The surface we are looking at is a stretch of beta strands, bordered by loops, on a lipase/lipooxygenase-like calcium-binding lipoprotein from Prolixibacteraceae. A 67-residue minibinder lays two helices across it. Every structure and outcome here is computed rather than measured, and real binding may differ.

Here is the target: MKYLFSFLLLALVLFSCSNDDEYTNEQTLKIVVEYSGDLDMFEGMIVLSADRGADITGSDNLVLTDGDQNVYSTGYIPIDNDTQEFYTEGAEAFTAAFYVDVLDGLSESEPASLSADVSFFIDNKLISITSFEVFNGSDNTNYFYYKLDALLGKAYVFNTYIAGWNEL

And here is our starting binder: MEFLKLRSRLSRMSKKERVKEIKRMFVEVVKALQNSSDDDDEDYEEVMELMDEFKEFIEKLLKEDNE

The two are predicted to dock like this:
């Protein structure tokens, strides 16, 4: 009984390995943003691009903005959902950029902050988590650039000091 | 001359026009990032130029809104 069950499990693994080439050719890359803080005081825009002509799936507001370079945008809208997911299949590189600022008419002296956790997945395996914060009246940066690389299995943030990508 | 030209353009922009320009510039940065190569210094120089232009535009908007 033990040996029969073990043999069956081994056979299943071997069959899976025989088909891995076709299965591994279409990895799913996913980027999830989770906002917290004073969401109703902020608006933002998410711009995404995937290589190899891969379609990007996301919120209803996500539209193809540049067909030649396969660039999608949510538009610049109030942040009314605390969680958004974006995914693509078959791309080797998945680029996501975030721009966030306070709503027009908010007083400079009114305290407001927004935090975002950005998570990166390849085939539902978590690769990395990073975060950013935006404040009203802050002199911090309001824009953030990320990349998920399927070939290297790594996520990156663009660093303007070195003019290049830093591993997350 | 370039400073006066930039200030005049920004002071005439409505919110709708400012948001449209933000989207346009930010999309151009993303296009440049998507096409960049680790071994191509010229691509990163273009990316940095676009990012600096975007940063300068955003800083002008924040300054104008505060005044």
């Amino acid at each position: 009984m033990k040996y029969l069950f073990s043999f069956l499990l081994l056979a299943l693994v071997l069959f899976s390995c025989s088909n891995d080439d076709e299965y591994t050719n279409e990895q799913t890359l996913k980027i999830v943003v989770e906002y917290s803080g004073d969401l109703d005081m902020f608006e933002g825009m998410i711009v995404l691009s995937a290589d190899r002509g891969a379609d990007i799936t996301g919120s209803d507001n996500l539209v193809l903005t540049d067909g030649d370079q396969n660039v999608y945008s949510t538009g610049y809208i109030p942040i009314d959902n605390d969680t958004q997911e974006f995914y693509t299949e078959g791309a080797e590189a998945f680029t996501a950029a975030f721009y966030v600022d306070v709503l027009d008419g908010l007083s400079e002296s009114e305290p407001a902050s927004l935090s975002a956790d950005v998570s990166f997945f390849i085939d539902n395996k978590l690769i990395s988590i990073t975060s950013f914060e935006v404040f009203n009246g802050s002199d911090n940066t309001n824009y953030f650039y990320y990349k998920l690389d399927a070939l290297l299995g790594k996520a990156y943030v663009f660093n303007t000091y070195i003019a290049g990508w830093n591993e997350l | 001359m370039e400073f006066l030209k930039l200030r005049s353009r920004l002071s005439r922009m409505s919110k709708k026009e400012r948001v449209k320009e933000i989207k346009r510039m930010f999309v151009e940065v993303v296009k440049a990032l998507q096409n960049s190569s680790d071994d191509d210094d010229e691509d990163y120089e273009e990316v940095m130029e676009l990012m600096d232009e975007f940063k300068e535009f955003i800083e002008k908007l924040l300054k104008e809104d505060n005044e």

Swaps are always in the binder. We compare each variant with the incumbent, the best design so far, and keep its swaps only if it comes out ahead.

## Variant 1

Within the binder, D38M+Y44V+I58F+N66R sharply decreases predicted affinity. In the incumbent, Y44 and I58 of helix 2 rest on the target's F158 and Y99, loop residue D38 grazes its W165, and N66 has no steady partner. The variant cannot be placed reliably, so we have no new contacts to inspect and cannot single out a swap.

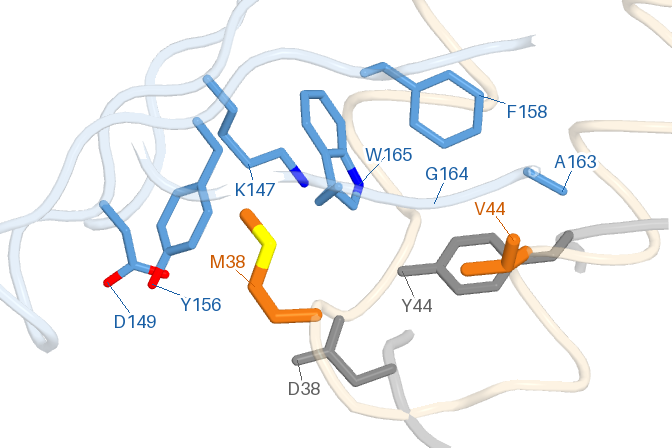
Y44V and D38M near the target's F158 and W165, with old side chains gray, new ones orange and target residues blue. Throughout, dashed lines are the polar contacts of just the one model drawn; the discussion ignores those that don't recur across predictions.

## Variant 2

K31I on the target: probable impairment, and a large one. The binder's K31, in helix 1, lies against the target's Q69 and V71 and forms a salt bridge with its D66. Isoleucine cannot pair with an acid, which may be why no dependable binding arrangement emerges.

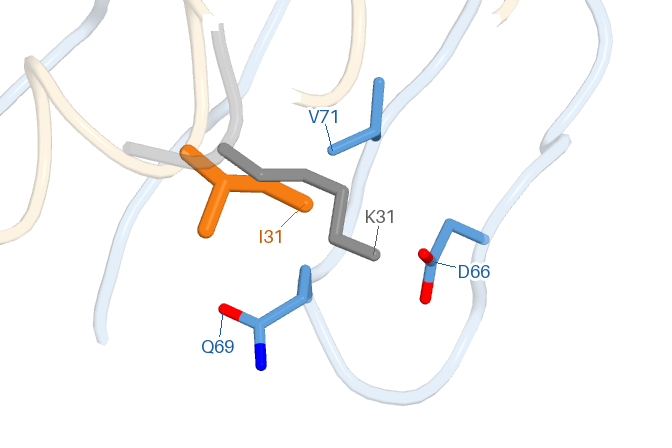
K31I with the target's D66, Q69 and V71.

## Variant 3

The predicted effect of K23G+F26L+Y44Q+M48E on binding, judged against the incumbent, is a large reduction. In helix 1, glycine almost lets go of the target's M45, and leucine covers less than F26 did. In helix 2, Y44 and M48 both leaned on the target's F158, and their polar replacements reach only its A163. The combined loss of hydrophobic contact is a plausible cause.

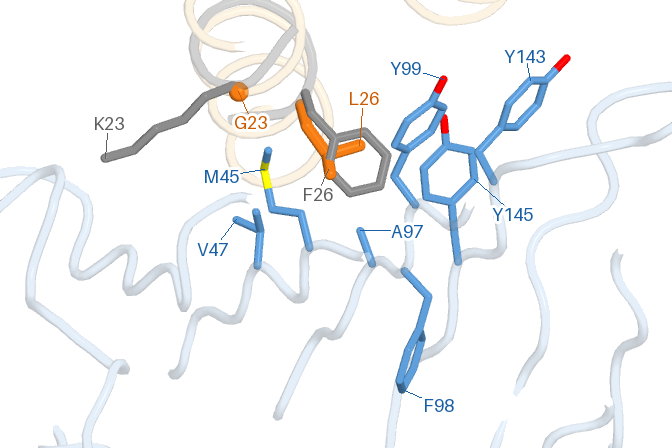
F26L and K23G with the target's M45, V47, Y99 and Y145.

## Variant 4

F26R+N66P is expected to weaken binding greatly, and the complex becomes uncertain. The binder's F26 sits among the target's M45, V47, A97, F98, Y99, Y143 and Y145, a poor setting for a charge. Proline could also disturb the end of helix 2, so either swap may contribute.

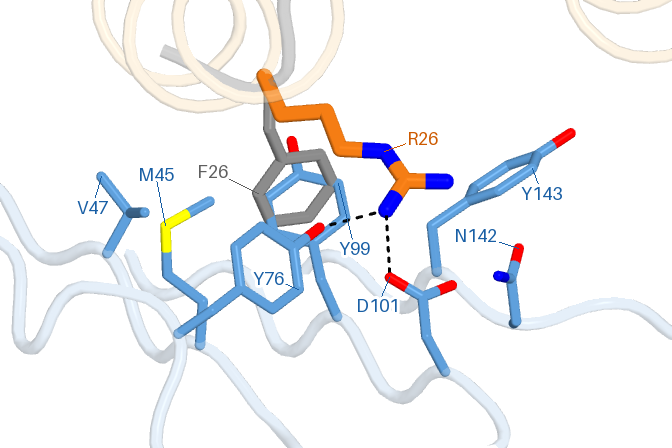
F26R with the target's M45, V47, Y99 and Y143.

## Variant 5

K31Q against this target: probably a severe impairment. Glutamine keeps some of lysine's length and can hydrogen-bond, but it has no charge to offer the target's D66. We get no trustworthy placement.

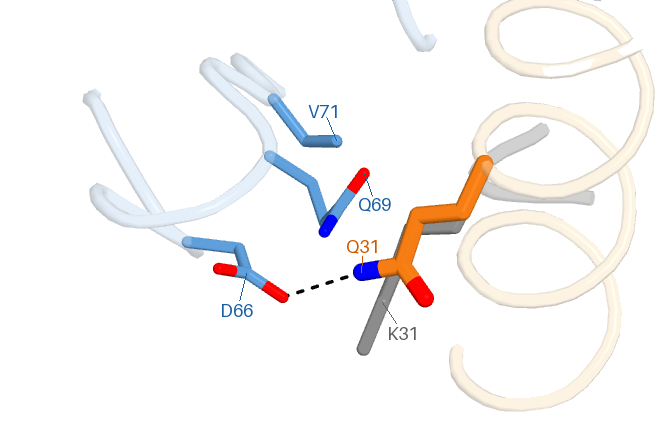
K31Q beside the target's D66, Q69 and V71.

## Variant 6

Judged against the incumbent, Q34R+Y44H+F54L+K55F brings a steep fall in predicted binding. The binder's Q34 touches the target's S49 and hydrogen-bonds to its T95 and the backbone of its A93, a fit arginine may be too long for. The other swaps alter helix 2 where it meets the target's F158, Y99 and Y143. With the complex unresolved, we cannot separate their effects.

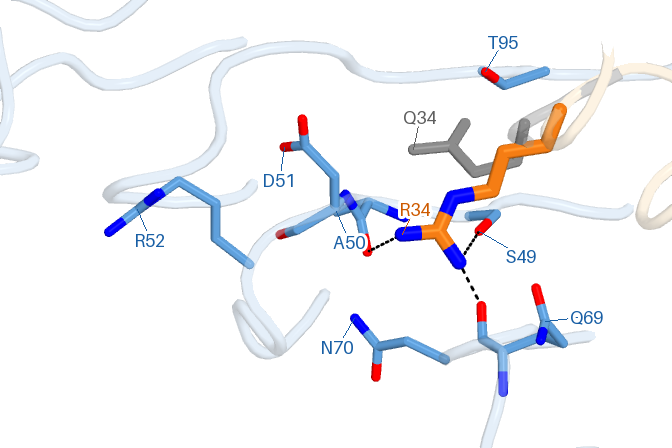
Q34R with the target's S49, D51 and T95.

## Variant 7

The K31N change greatly lowers the binder's predicted affinity, again without a settled arrangement. Asparagine is short and neutral. Every replacement so far drops the salt bridge to the target's D66, so we may infer that the starting design depends on it.

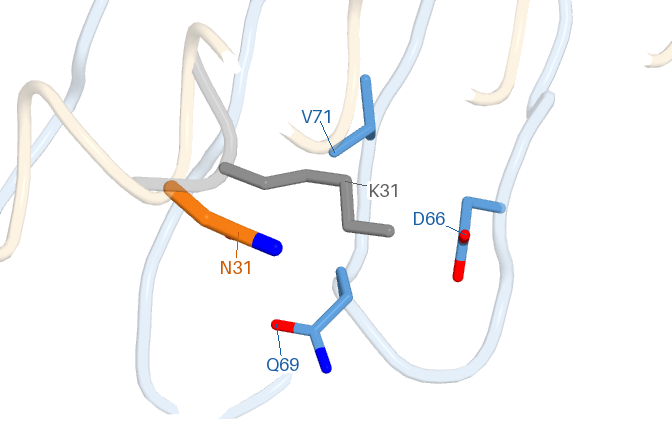
K31N near the target's D66, Q69 and V71.

## Variant 8

M51T+N66F on the target: probable heavy impairment. The binder's M51, in helix 2, nestles against the target's Y145 and F158, and the more polar threonine may suit those rings poorly. But phenylalanine arrives at the helix end too, and the variant's position is too uncertain to tell us which matters.

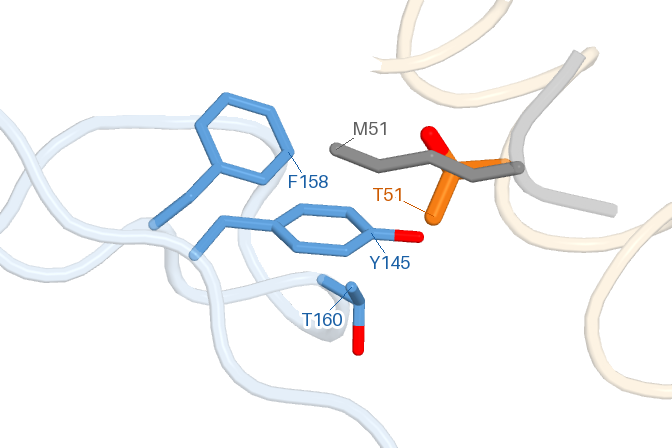
M51T with the target's Y145, F158 and T160.

## Variant 9

The expected effect of Q34A+N66D on binding is a major reduction, with no credible complex. Alanine cannot make glutamine's hydrogen bonds to the target's A93 and T95. The new aspartate also adds negative charge near acidic target loops, which could compound the loss.

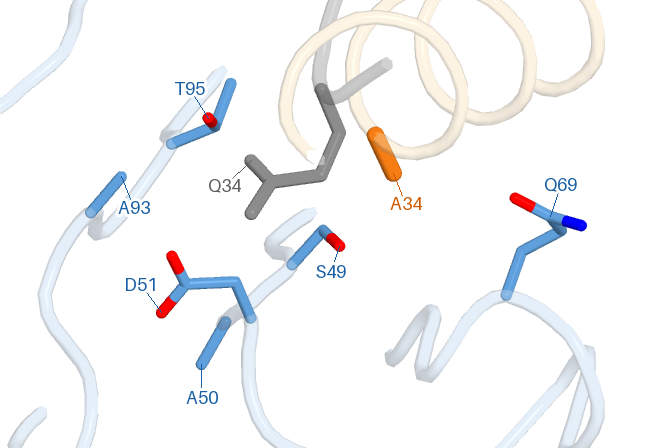
Q34A with the target's S49, A93 and T95.

## Variant 10

Within the binder, L62R+N66K increases predicted affinity. At the end of helix 2, L62 only brushed the target's D101, and N66 held nothing steadily. Now arginine hydrogen-bonds to the target's N142 and lysine forms a salt bridge with its E108, although the binder's K31 slips off V71. Long, basic side chains seem well matched to these polar, acidic loops. Both swaps go into the new incumbent.

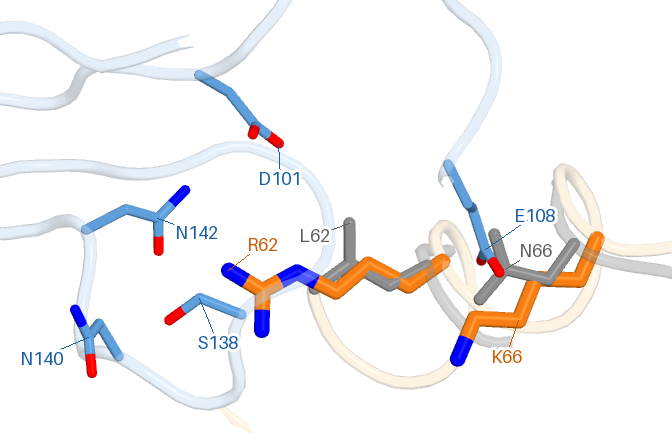
L62R and N66K with the target's D101, E108 and N142.

## Variant 11

K23A+F26S+M48L+F54Y on the target: a large impairment is likely. Alanine shortens a binder side chain that reaches the target's M45 and S73, and serine puts a small polar group in the hydrophobic centre. The milder helix 2 swaps face the target's F158, Y99 and Y143. An underfilled centre is a reasonable guess, but we have no reliable structure to check.

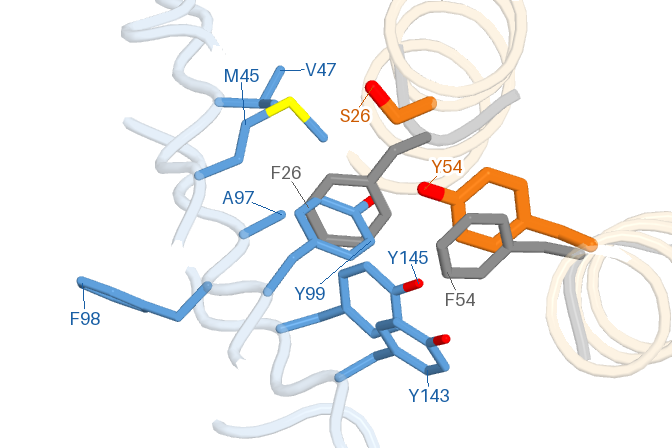
F26S and F54Y with the target's V47, Y99, Y143 and Y145.

## Variant 12

The predicted effect of F26L alone is an improvement over the incumbent. Leucine keeps the target's V47, A97 and Y145 while giving up its M45, F98, Y99 and Y143, and the binder's V27 leaves V47. Further along helix 1, though, K31 regains the target's V71, L33 reaches T95, and Q34 recovers its hydrogen bond to the A93 backbone. Perhaps a smaller hydrophobic side chain lets the helix settle better. We keep F26L, and its part in variant 3 now looks less suspect.

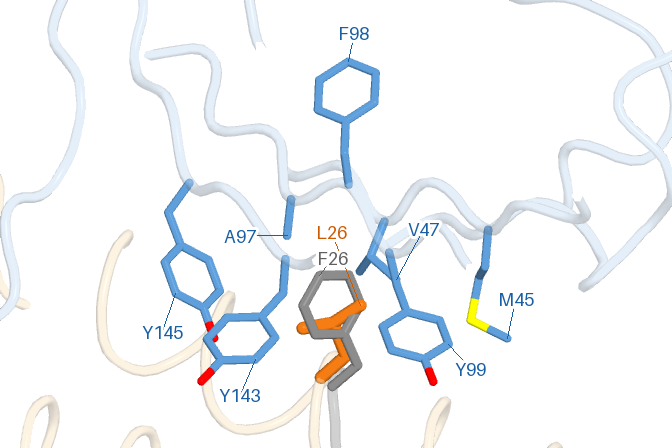
F26L among the target's M45, V47, A97, Y99 and Y145.

## Variant 13

R18K+V29Q leaves predicted affinity essentially unaltered. In helix 1, lysine loses R18's salt bridge to the target's D104, while glutamine stays against its Y145 and adds a hydrogen bond. Elsewhere the binder picks up the target's T65 and S49, but its L26 and K55 lose contacts. Gains and losses may cancel, and the incumbent stays.

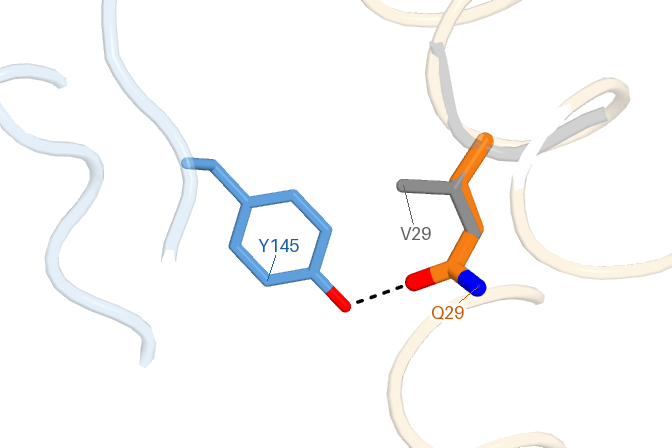
V29Q beside the target's Y145.

## Variant 14

Q34I+M48N on the target: probable impairment. Isoleucine still touches the target's S49 but cannot hydrogen-bond to its A93 or T95. Asparagine only skims the target's F158, T160 and A163, which methionine covered. We lose both a polar anchor and a hydrophobic contact, and either could explain the decline.

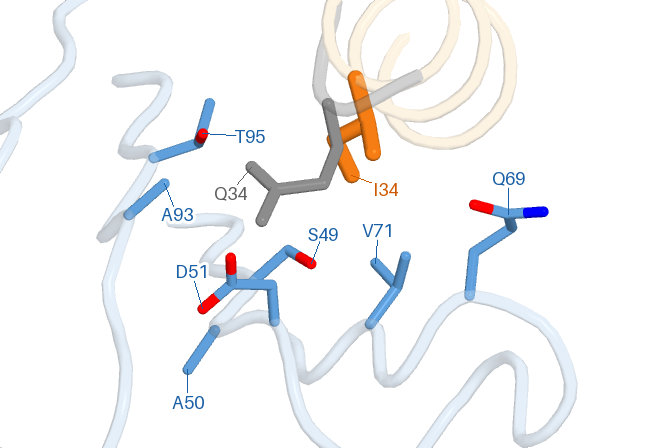
Q34I with the target's S49, A93 and T95.

## Variant 15

Judged against the present incumbent, the expected effect of K31I is neutral. Isoleucine gives up the salt bridge to the target's D66 and stays against its Q69 and V71. Remember how costly this swap looked in variant 2. The binder has since acquired F26L+L62R+N66K, which may secure it well enough to spare that bridge. The incumbent stands.

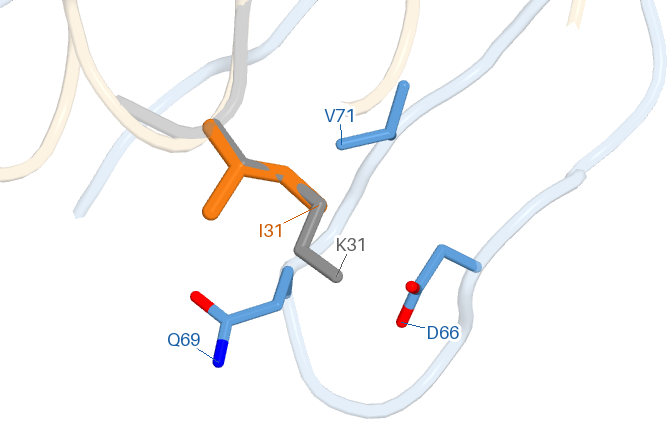
K31I against the target's D66, Q69 and V71.

## Variant 16

Within the binder, V29I+L33Q+Q34F+M51Y cuts predicted affinity drastically and leaves the complex undefined. The binder's V29, L33 and M51 all meet the target's Y145, with L33 also reaching its F158 and W165. Adding bulk and polarity there may spoil the fit, while phenylalanine removes Q34's hydrogen bonds.

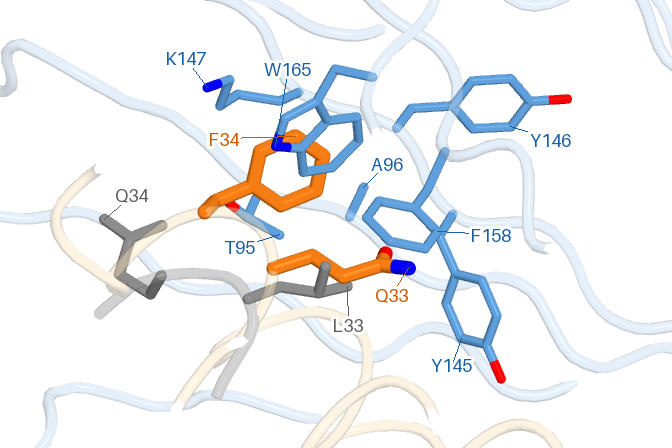
Q34F and L33Q, with the variant overlaid on the earlier design's pose, near the target's T95, Y145, F158 and W165.

## Variant 17

F3R+R9K+K23Q+R62K on the target: probably a wash. Binder positions 3 and 9 have no lasting target contact before or after. Glutamine keeps the target's M45 and hydrogen-bonds to its S73. Lysine preserves arginine's bonds to the target's N142 and N140 backbone, losing the one to the S138 backbone. These exchanges appear tolerated, but none is carried forward.

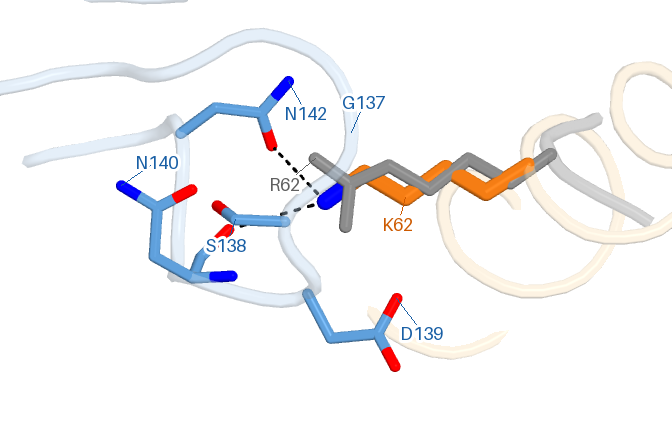
R62K with the target's S138, N140 and N142.

## Variant 18

The effect of K31I+S36A+M51V+D65K on predicted binding is an improvement. Isoleucine again rests on the target's Q69 and V71, and loop position 36 stays clear of the target. Valine keeps the target's Y145 and trades its F158 for T160. Lysine, in helix 2, just grazes the target's V102, though replacing an acid may ease repulsion from nearby loops.

Meanwhile, the binder's Y44 gains a hydrogen bond to the target's W165, and R62 gains one to the D139 backbone, while K15 and L33 each give up some contact. K31I alone looked neutral, so the benefit presumably involves the other swaps. All four enter the incumbent.

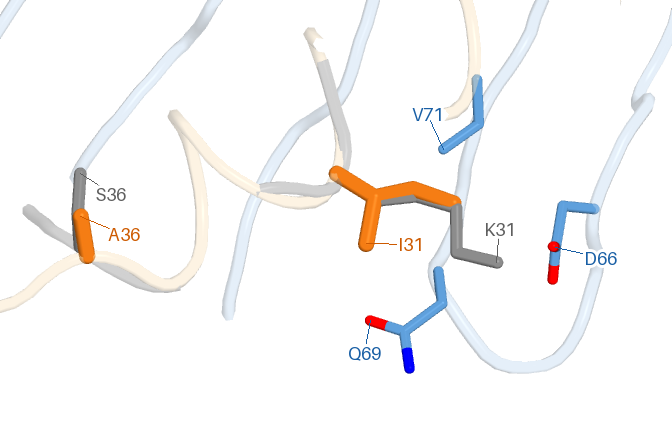
K31I and S36A, shown with the target's D66, Q69 and V71.

## Variant 19

L26S+Q34V+F54I+K55F is predicted to lower affinity greatly. Serine takes away the binder's hydrophobic contact with the target's V47, A97 and Y145, and valine cannot replace Q34's hydrogen bonds. The helix 2 swaps reshape the side facing the target's Y99 and Y143. No convincing complex forms, so the causes remain tangled.

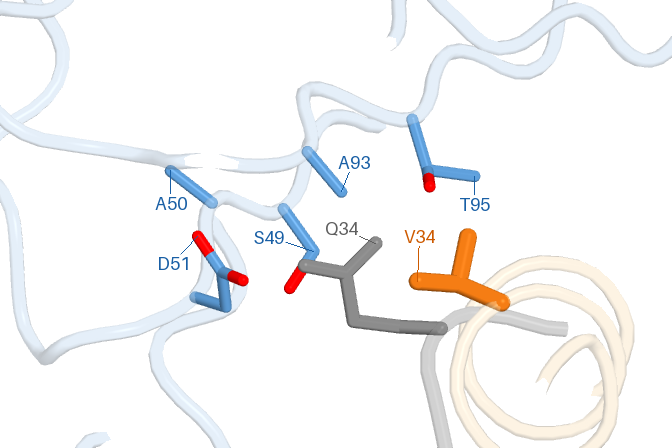
Q34V, with the variant overlaid on the earlier design's pose, near the target's S49, A93 and T95.

## What this target wants

Our best design is variant 18, which carries F26L+K31I+S36A+M51V+L62R+D65K+N66K. It has a confidently modelled interface and is predicted to bind far better than the start.

Here is its sequence: MEFLKLRSRLSRMSKKERVKEIKRMLVEVVIALQNASDDDDEDYEEVMELVDEFKEFIEKLRKEKKE

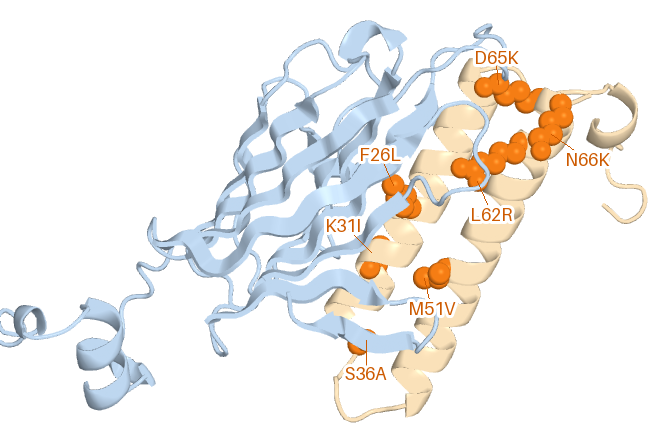
The whole final complex, with the target pale blue, the binder pale orange and side chains that differ from the start as orange spheres.

Across the strands, the predictions favor a hydrophobic binder face. Position 26 sits over the target's V47, A97 and Y145, and leucine does better there than phenylalanine. The binder's L33, Y44, M48 and V51 cover the target's patch around Y145, F158, T160 and W165, while F54 and I58 cover its Y99 and Y143.

Around that core, they favor polar partners. Keep the binder's Q34 for the target's A93 backbone and T95. Give the end of helix 2 long, basic side chains: arginine or lysine at 62 for the target's N140 and N142, and lysine at 66 for its E108 and D139. Position 31 depends on context, apparently needing lysine in the starting design but accepting isoleucine later.

The predictions discourage serine or arginine at binder position 26, polar swaps at 33, 44, 48 and 51, and replacing Q34. Those changes always came with others, so treat them as cautions rather than isolated effects.